# Sequence changes in a minibinder against the autoproteolytic subunit of DNA polymerase V

The target is the autoproteolytic subunit of bacterial translesion error-prone DNA polymerase V.

Target sequence: MRHPVPLTIDRPVLVSAVLVRVPAGFPSPAQDSFDDGRIDLNEVLIRDVTSTYAFRVTGDSMEGAGIYHGDEILVDRSITPKHGDVVIAVYDDEFTVKRLHVHDHGVVLHAENPAYPDITIPSMTQLQVWGVVTYSIHHVHSRKLH

Starting binder sequence: MEIDVYLRASDTIELIRRLKEAGVDAYVIPEVGFVGEEIEVTIIILNPERDEPIVERILEEIEREANQ

In silico complex, binder last:
């Protein structure tokens, strides 16, 4: 069983780079690197390992943002949240993932699914934004034990 | 070693804080999006011979404090 990419990693997670041919109409890049470099996923995905956490998503409230049930999302606590960010917030002692809308008259936690109502909060001081979502890791292959 | 527990968001935040303070080698992966009082939190202990007793003590402390 493969575990999610850990948030606290002592060494790089290396994957081999794969040259992907594009469909007709694009030039193929030359395969010219003898050390076809490995991609350090920690370097790509994690700016600060001490402030980055993974959450497992349940439900469908953020599908319009490309965040689906069963995905892992990476959350960076070092980023100051701003209007338009997807955030992990604590509301009524529950974690929630929503798009943050900051207005002159308050803050709205907006679901990216029209079936879910907005949550309006009178001021940012009444909202605990725990961290900013930076990536979603979507599982396109079914997780089955073999 | 993997442990699944059910915690409120505040207790999950406290767990993360205490595991970091104790120097435990673990990943903490909470659920988000579930409507309910507690969520599933997966704890993956990387060095269970050393750290499993520490993780269990911290979880017991948090659960005891939550029942006050």
């Amino acid at each position: 069983m493969r575990h999610p990419v850990p948030l606290t990693i002592d060494r790089p997670v290396l994957v081999s780079a794969v040259l992907v041919r594009v469909p007709a109409g694009f030039p193929s890049p030359a395969q010219d690197s003898f050390d076809d470099g490995r991609i350090d996923l920690n370097e790509v995905l994690i700016r600060d390992v001490t402030s980055t956490y993974a959450f497992r998503v349940t439900g469908d409230s953020m599908e319009g943002a490309g965040i689906y049930h069963g995905d892992e999302i990476l959350v960076d606590r070092s980023i100051t949240p701003k209007h338009g960010d997807v955030v992990i917030a604590v509301y009524d002692d529950e974690f929630t993932v929503k798009r943050l809308h900051v207005h002159d008259h308050g803050v709205v936690l907006h679901a990216e699914n029209p079936a879910y109502p907005d949550i309006t909060i009178p001021s940012m001081t009444q909202l605990q934004v725990w961290g900013v979502v930076t990536y979603s890791i979507h599982h396109v292959h079914s997780r089955k034990l073999h | 070693m993997e442990i699944d527990v059910y915690l409120r968001a505040s207790d999950t935040i406290e767990l993360i804080r205490r595991l970091k303070e104790a120097g435990v080698d673990a990943y903490v992966i909470p659920e988000v999006g579930f409507v309910g009082e507690e969520i599933e939190v997966t704890i993956i202990i990387l060095n269970p011979e050393r750290d499993e007793p520490i993780v269990e003590r911290i979880l017991e402390e948090i659960e005891r404090e939550a029942n006050q």

All structures and effects on binding described here are computed predictions, not measurements.

1. The starting design is the first reference. G36A adds a methyl group to a binder loop glycine that only grazes target Glu94. The change is favored by the calculation, and the variant becomes the reference. Ala36 makes the same marginal contact, while binder Ala9 loses its backbone hydrogen bond to target Asp93 and binder Val32 loses contact with target Val57. The contacts do not explain the gain.

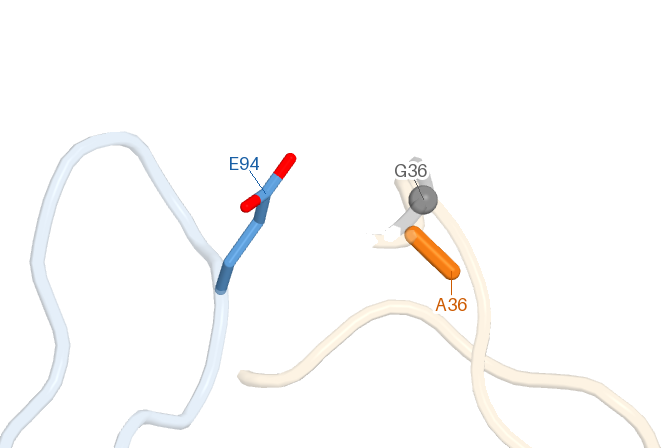
G36A beside target Glu94, with the old side chain gray, the new one orange and target residues blue. The close-ups each come from a single predicted structure, whose polar contacts are dashed; some don't hold up in repeat predictions, and the text doesn't count them.

2. I13F and K20E alter the binder's first helix, where Ile13 rests against target Phe95 and Trp130, and Lys20 brushes target His3, Pro4, Thr50 and Tyr53. Predicted affinity is much lower, so the reference stands. The binder shifts, Phe13 additionally reaches target Val90, and Glu20 hydrogen-bonds to target Tyr53. The larger ring may disturb the seating of the helix, or the charge reversal may be costly.

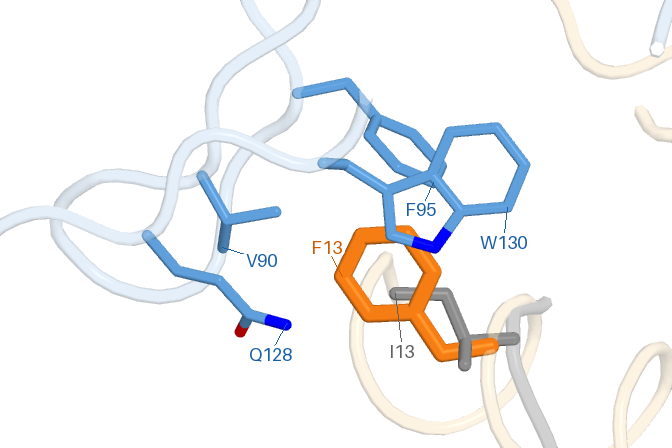
I13F with target Val90, Phe95, Gln128 and Trp130.

3. V5A, Y27F and A36G come together. Binder Val5 has no persistent partner on the target, while Tyr27 and Ala36 lightly touch target Val5 and Glu94, respectively. Predicted affinity is essentially unchanged, and none is kept. Phe27 makes no lasting contact. In a shifted pose, binder Pro30 and Val32 gain packing while binder Phe34 leaves target Thr58, Gly59 and His69, so gains and losses may cancel.

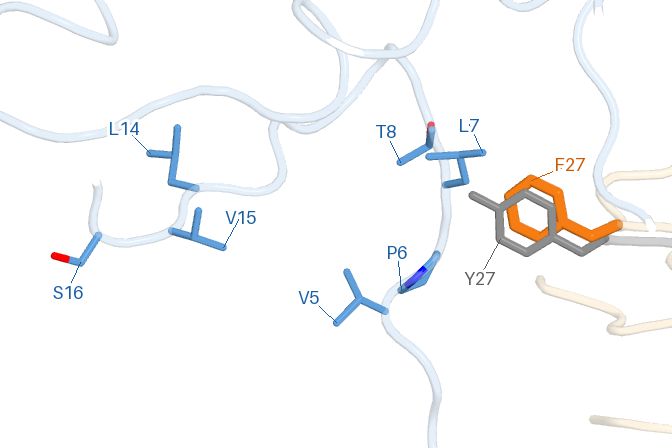
Y27F with target Val5 to Thr8 and Leu14 to Ser16.

4. Y27F and A36G now accompany V35T. Binder Tyr27 skims target Val5, and binder Val35 and Ala36 lie at the fringe of target Glu94. The calculation shows no real preference, leaving the reference in place. Although the binder moves, Thr35 and Gly36 stay marginal and Phe27 is unengaged. Neither the Tyr27 hydroxyl nor the Ala36 methyl appears indispensable in this combination.

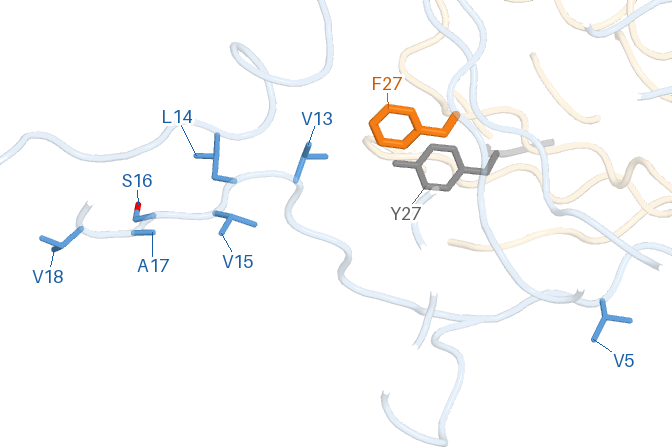
Y27F with target Val5 and Val13 to Val18.

5. E31R reverses the charge of a residue in the binder's second strand that lies against target Thr58. This is expected to reduce affinity and is dropped. Arg31 still contacts Thr58 but also comes up against target Arg56. Repulsion between the two positive side chains is the likely cost, even though binder Ala9 recovers its backbone hydrogen bond to target Asp93.

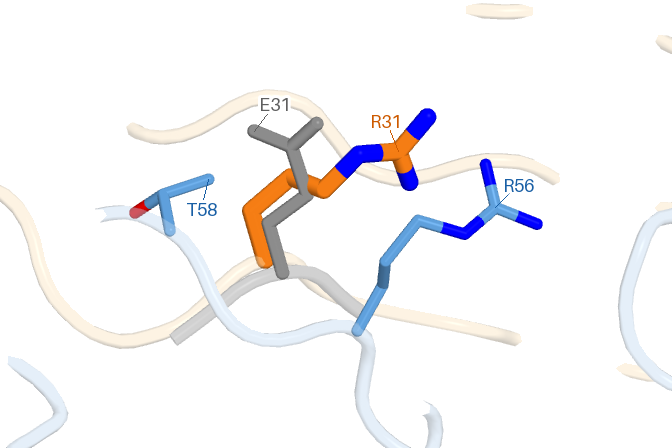
E31R with target Arg56 and Thr58.

6. A9W, I16Q and G33W change three binder positions: Ala9 sits against target Glu94 and Phe95, Ile16 meets target Tyr53, and Gly33 just reaches target Thr58. The set is strongly disfavored by the calculation and is discarded. The variant cannot be placed reliably on the target. Either tryptophan could be too bulky for its site, and glutamine makes a hydrophobic contact polar, but these effects cannot be separated.

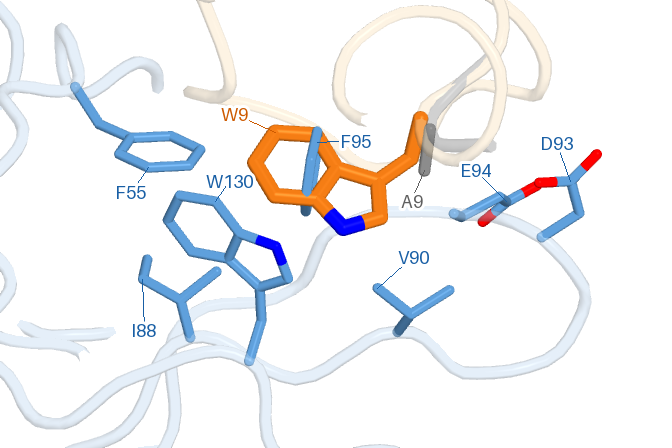
A9W, with the variant laid onto the earlier design's pose, among target residues including Val90, Asp93, Glu94 and Phe95.

7. K20R, E21A and P30Y span the binder's first helix and second strand. Lys20 has only glancing contacts, including target Thr50 and Tyr53, and Glu21 has no steady ones. Pro30 leans on target Phe55 and pairs its backbone with target Arg56. The combination is predicted to diminish binding and is not adopted. The binder docks differently, with Tyr30 hydrogen-bonded to target Gly66 and Ser136, and Arg20 to target His138. These bonds are apparently a poor exchange for the original strand pairing.

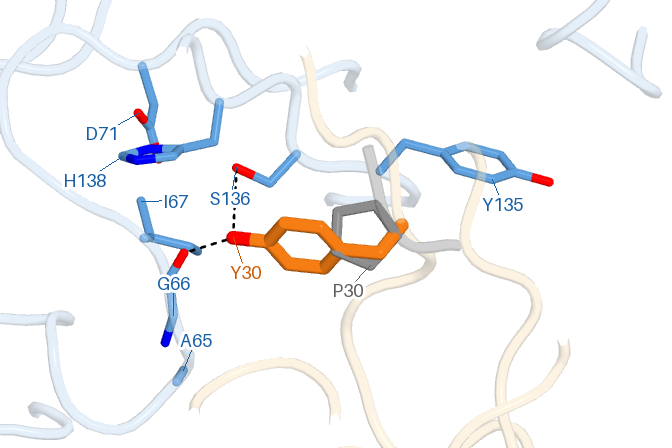
P30Y, with the old binder laid onto the new pose, near target Gly66, Tyr135, Ser136 and His138.

8. A26L and I29A both fall in the binder's second strand, where Ala26 grazes target Val5 and Ile29 covers target Phe55. Predicted affinity is far lower, and the reference is retained. No dependable arrangement of the complex emerges. Shortening Ile29 plausibly removes hydrophobic support beside the paired backbones, though the added bulk of Leu26 could also interfere.

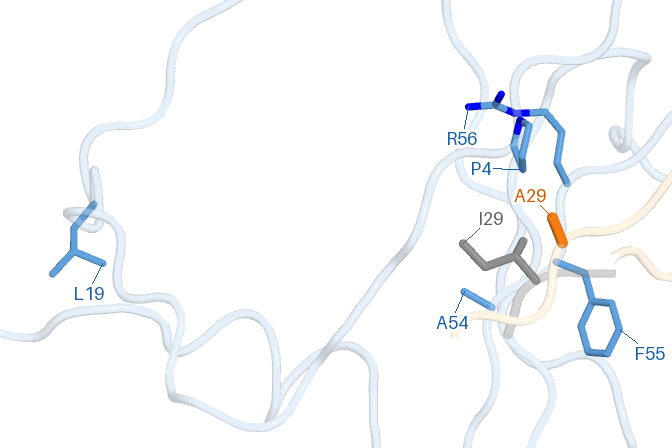
I29A with target Pro4, Leu19, Ala54, Phe55 and Arg56.

9. V32M replaces a binder valine nestled among target Phe55, Ile88, Phe95, Thr96 and Val97, with its backbone hydrogen-bonded to target Arg56 and Thr58. This single change is expected to reduce affinity sharply and is rejected. The binder's position becomes uncertain. Valine is short, branched at its beta carbon and well suited to strands; the longer methionine probably cannot fit the pocket while keeping the backbones paired.

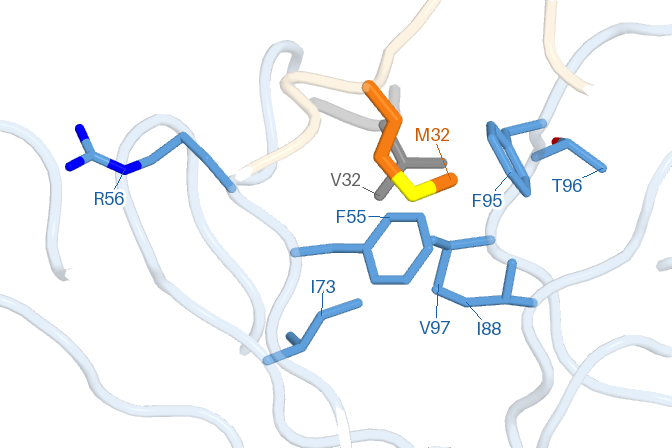
V32M among target residues including Phe55, Ile73, Ile88, Phe95 and Val97.

10. I16W enlarges a binder helix residue that touches target Tyr53. It is predicted to boost binding and passes into the reference. With a shift in pose, Trp16 spans target Tyr53, Phe55, Phe95 and Trp130, and binder Ala9 regains its backbone bond to target Asp93. The broad indole ring seems to cover this aromatic patch more completely than isoleucine can.

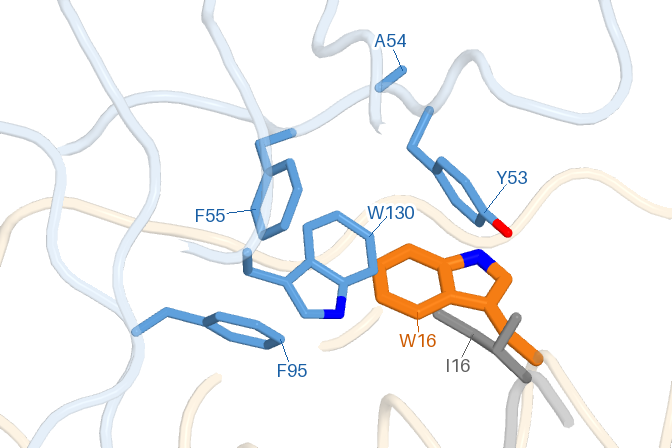
I16W with target Tyr53, Ala54, Phe55, Phe95 and Trp130.

11. Y27V and F34Y are combined. Binder Tyr27 now lacks a stable contact, whereas binder Phe34 lies along target Thr58 and Gly59 and hydrogen-bonds to Thr58 through its backbone. Predicted affinity is higher, and both changes carry forward. Tyr34 preserves those interactions and adds target His69, Val27 brushes target Val13, and binder Trp16 loses target Phe95. Fuller coverage of the target loops may help, but neither change is tested alone.

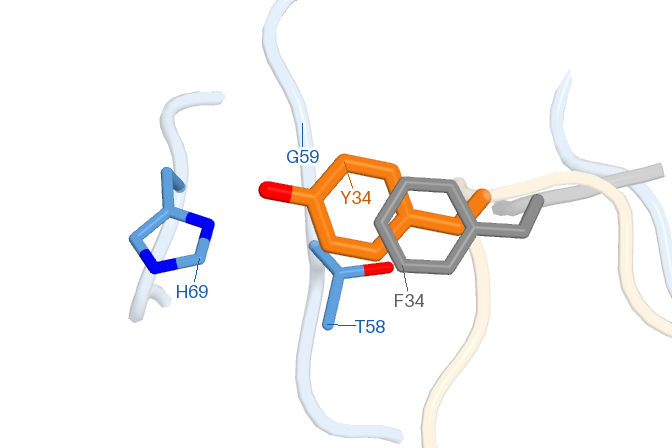
F34Y with target Thr58, Gly59 and His69.

12. V35K, E37P and I44S alter a binder loop and the third strand. Val35 skims target Glu94, Glu37 skims target Asp93 and Glu94, and Ile44 has no regular partner. The calculation favors the trio, which joins the reference. Lys35 forms a salt bridge with Glu94, Pro37 stays peripheral and Ser44 remains unengaged, while binder Thr42 loses a hydrogen bond to target Arg56. Adding a positive charge and removing a negative one beside two acidic residues is a plausible explanation, though the credit belongs to the set.

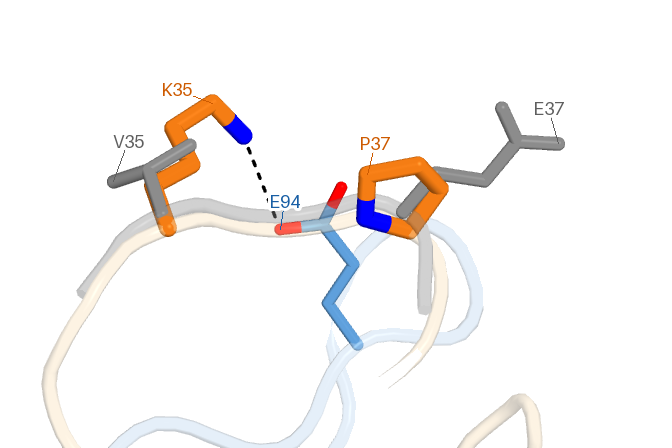
E37P and V35K beside target Glu94.

13. E31D shortens the binder's acidic side chain at target Thr58, while T42F and L46V change binder residues with no sustained target contact. Predicted affinity stays about level, so the reference is unchanged. Asp31 maintains the Thr58 contact, and neither Phe42 nor Val46 engages the target. Position 31 appears to accept either acid.

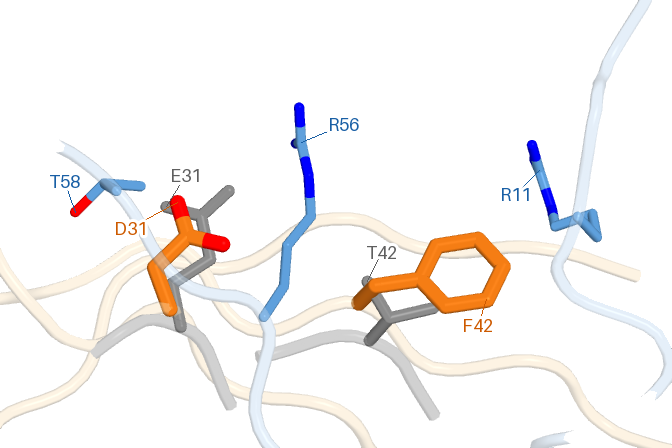
E31D and T42F with target Arg11, Arg56 and Thr58.

14. A9M, K20Q and E31N all affect binder residues at the interface. Ala9 fits against target Val90, Glu94 and Phe95, with a backbone bond to Asp93. Lys20 hydrogen-bonds to target Tyr53 and the Thr50 backbone, and Glu31 contacts target Thr58. Together the changes are predicted to diminish binding greatly, and they are left behind. There is no trustworthy docked structure. Crowding at position 9 would fit both this result and trial 6, but other changes are present each time.

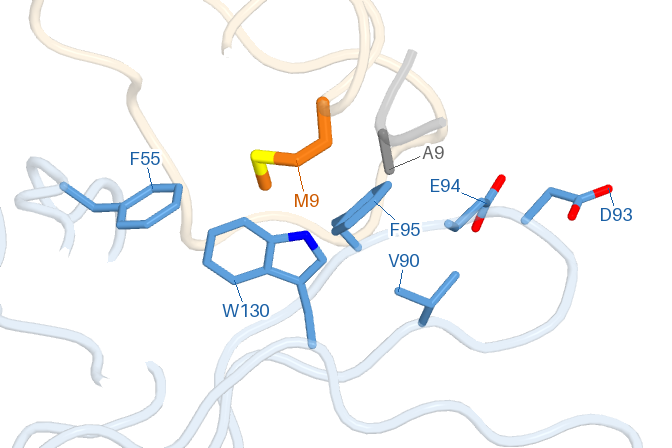
A9M with target Phe55, Val90, Asp93, Glu94, Phe95 and Trp130.

15. T12A trims a binder helix threonine that rests on target Phe95. The calculation strongly disfavors it, so Thr12 stays. Ala12 scarcely reaches the ring. The penalty is large for so modest a difference in contacts, which suggests that threonine supplies an important part of the packing around Phe95, alongside binder Ala9, Ile13, Val32 and Ile39.

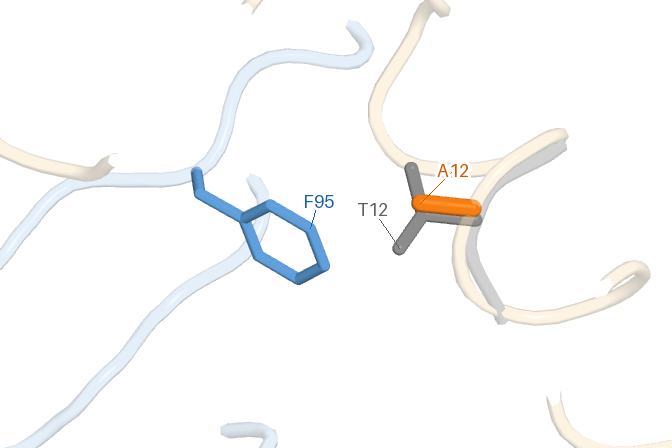
T12A beside target Phe95.

16. R8D and E31Q change two binder charges: Arg8 forms a salt bridge with target Asp93, and Glu31 lies against target Thr58. The pair is expected to reduce affinity and is not kept. Asp8 places a negative charge next to Asp93, while Gln31 contacts target Arg56 instead of Thr58. Turning attraction into repulsion probably hurts, and neutralizing position 31 may add to the cost.

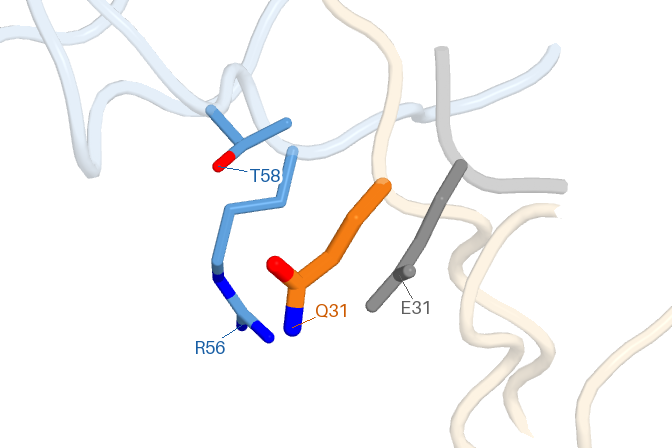
E31Q with target Arg56 and Thr58.

17. V32L adds one carbon to the binder residue enclosed by target Phe55, Ile88, Phe95, Thr96 and Val97. Predicted affinity is much lower, and valine is retained. Leu32 keeps the backbone hydrogen bonds but loses Ile88 and Thr96. As the binder shifts, its Ile29 leaves target Ala54, and its Tyr34 gives up target Thr58 and gains target Tyr116. Taken with V32M, this suggests that the pocket selects for shape as well as hydrophobicity.

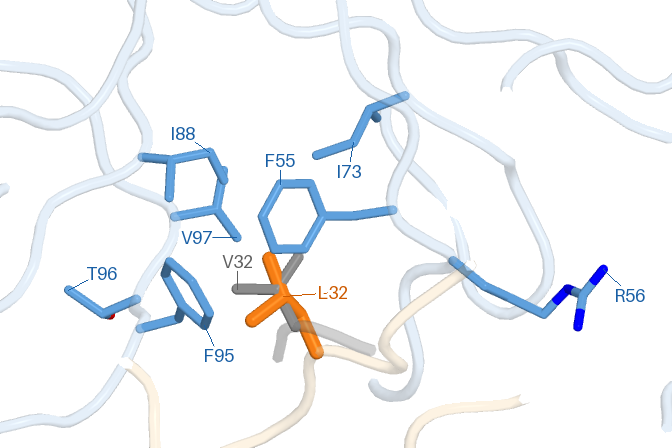
V32L among target residues including Phe55, Ile88, Phe95, Thr96 and Val97.

18. I29T and E31R modify the binder's second strand, where Ile29 lies across target Ala54, Phe55 and Arg56, and Glu31 meets target Thr58. The variant is disfavored by the calculation and set aside. Thr29 no longer reaches Ala54, and Arg31 again approaches the positive Arg56. Since E31R is unfavorable alone in trial 5, repulsion may be enough to explain this result, leaving the effect of threonine uncertain.

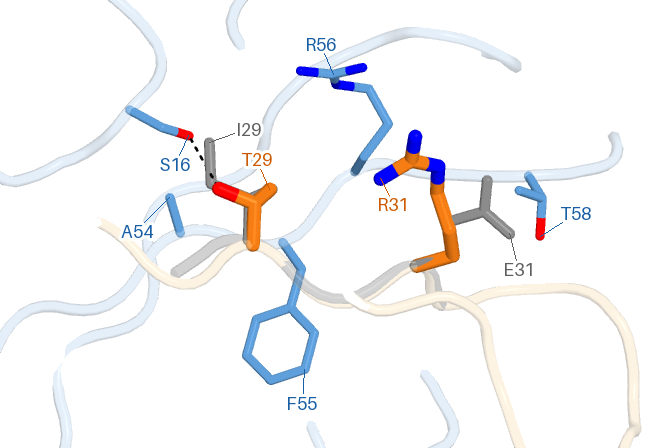
I29T and E31R with target Ser16, Ala54, Phe55, Arg56 and Thr58.

19. R8K and W16I replace the binder arginine bridging to target Asp93 and the tryptophan covering target Tyr53, Phe55 and Trp130. They are predicted to diminish binding, and the reference holds. Lys8 touches Asp93 without forming the salt bridge, and Ile16 keeps Tyr53 and Trp130 but misses Phe55. Reduced aromatic coverage agrees with trial 10, although the lost salt bridge may contribute too.

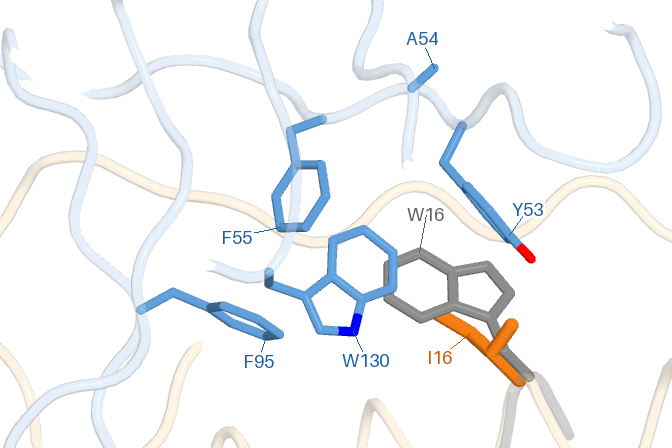
W16I with target Tyr53, Ala54, Phe55, Phe95 and Trp130.

The best design overall comes from trial 12 and carries I16W, Y27V, F34Y, V35K, G36A, E37P and I44S. Its predicted affinity is much higher than that of the starting design, and its interface is modelled with confidence.

Final binder sequence: MEIDVYLRASDTIELWRRLKEAGVDAVVIPEVGYKAPEIEVTISILNPERDEPIVERILEEIEREANQ

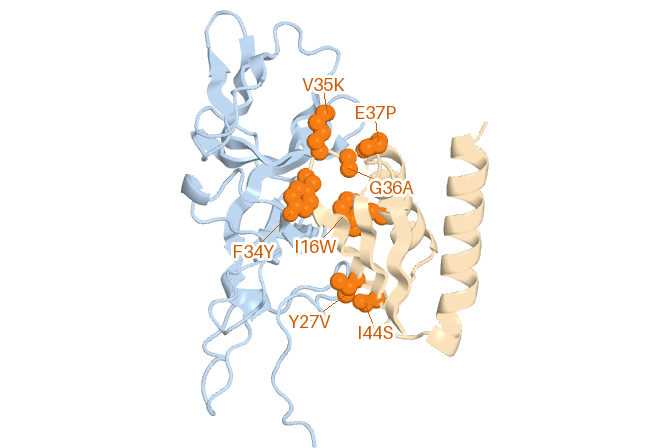
The whole final complex, with the target pale blue, the binder pale orange and side chains that differ from the start shown as orange spheres.

Against this target, the predictions favor a binder that pairs a strand with the target backbone and lays a helix over the neighboring aromatic surface. Binder Pro30 and Val32 make the backbone bonds to target Arg56 and Thr58. Position 32 prefers a compact valine in the hydrophobic pocket, with Ile29 covering target Phe55 nearby. On the binder helix, position 16 benefits from a large aromatic side chain across target Tyr53, Phe55 and Trp130. A small Ala9, together with Thr12 and Ile13, closes around target Phe95, and binder Lys20 supplies hydrogen bonds to target Thr50 and Tyr53.

Around this core, the favored designs have complementary charges: binder Arg8 at target Asp93, binder Lys35 at target Glu94, and an acid at binder position 31 near target Arg56. Binder Tyr34 adds an aromatic ring against target Thr58 and Gly59. The clearest things to avoid in the binder are methionine or leucine at 32, alanine at 12 and arginine at 31. On the weaker evidence of combined changes, the predictions also discourage extra bulk at 9 or 13, an acid at 8 or 20, a smaller side chain at 29 and tyrosine in place of Pro30.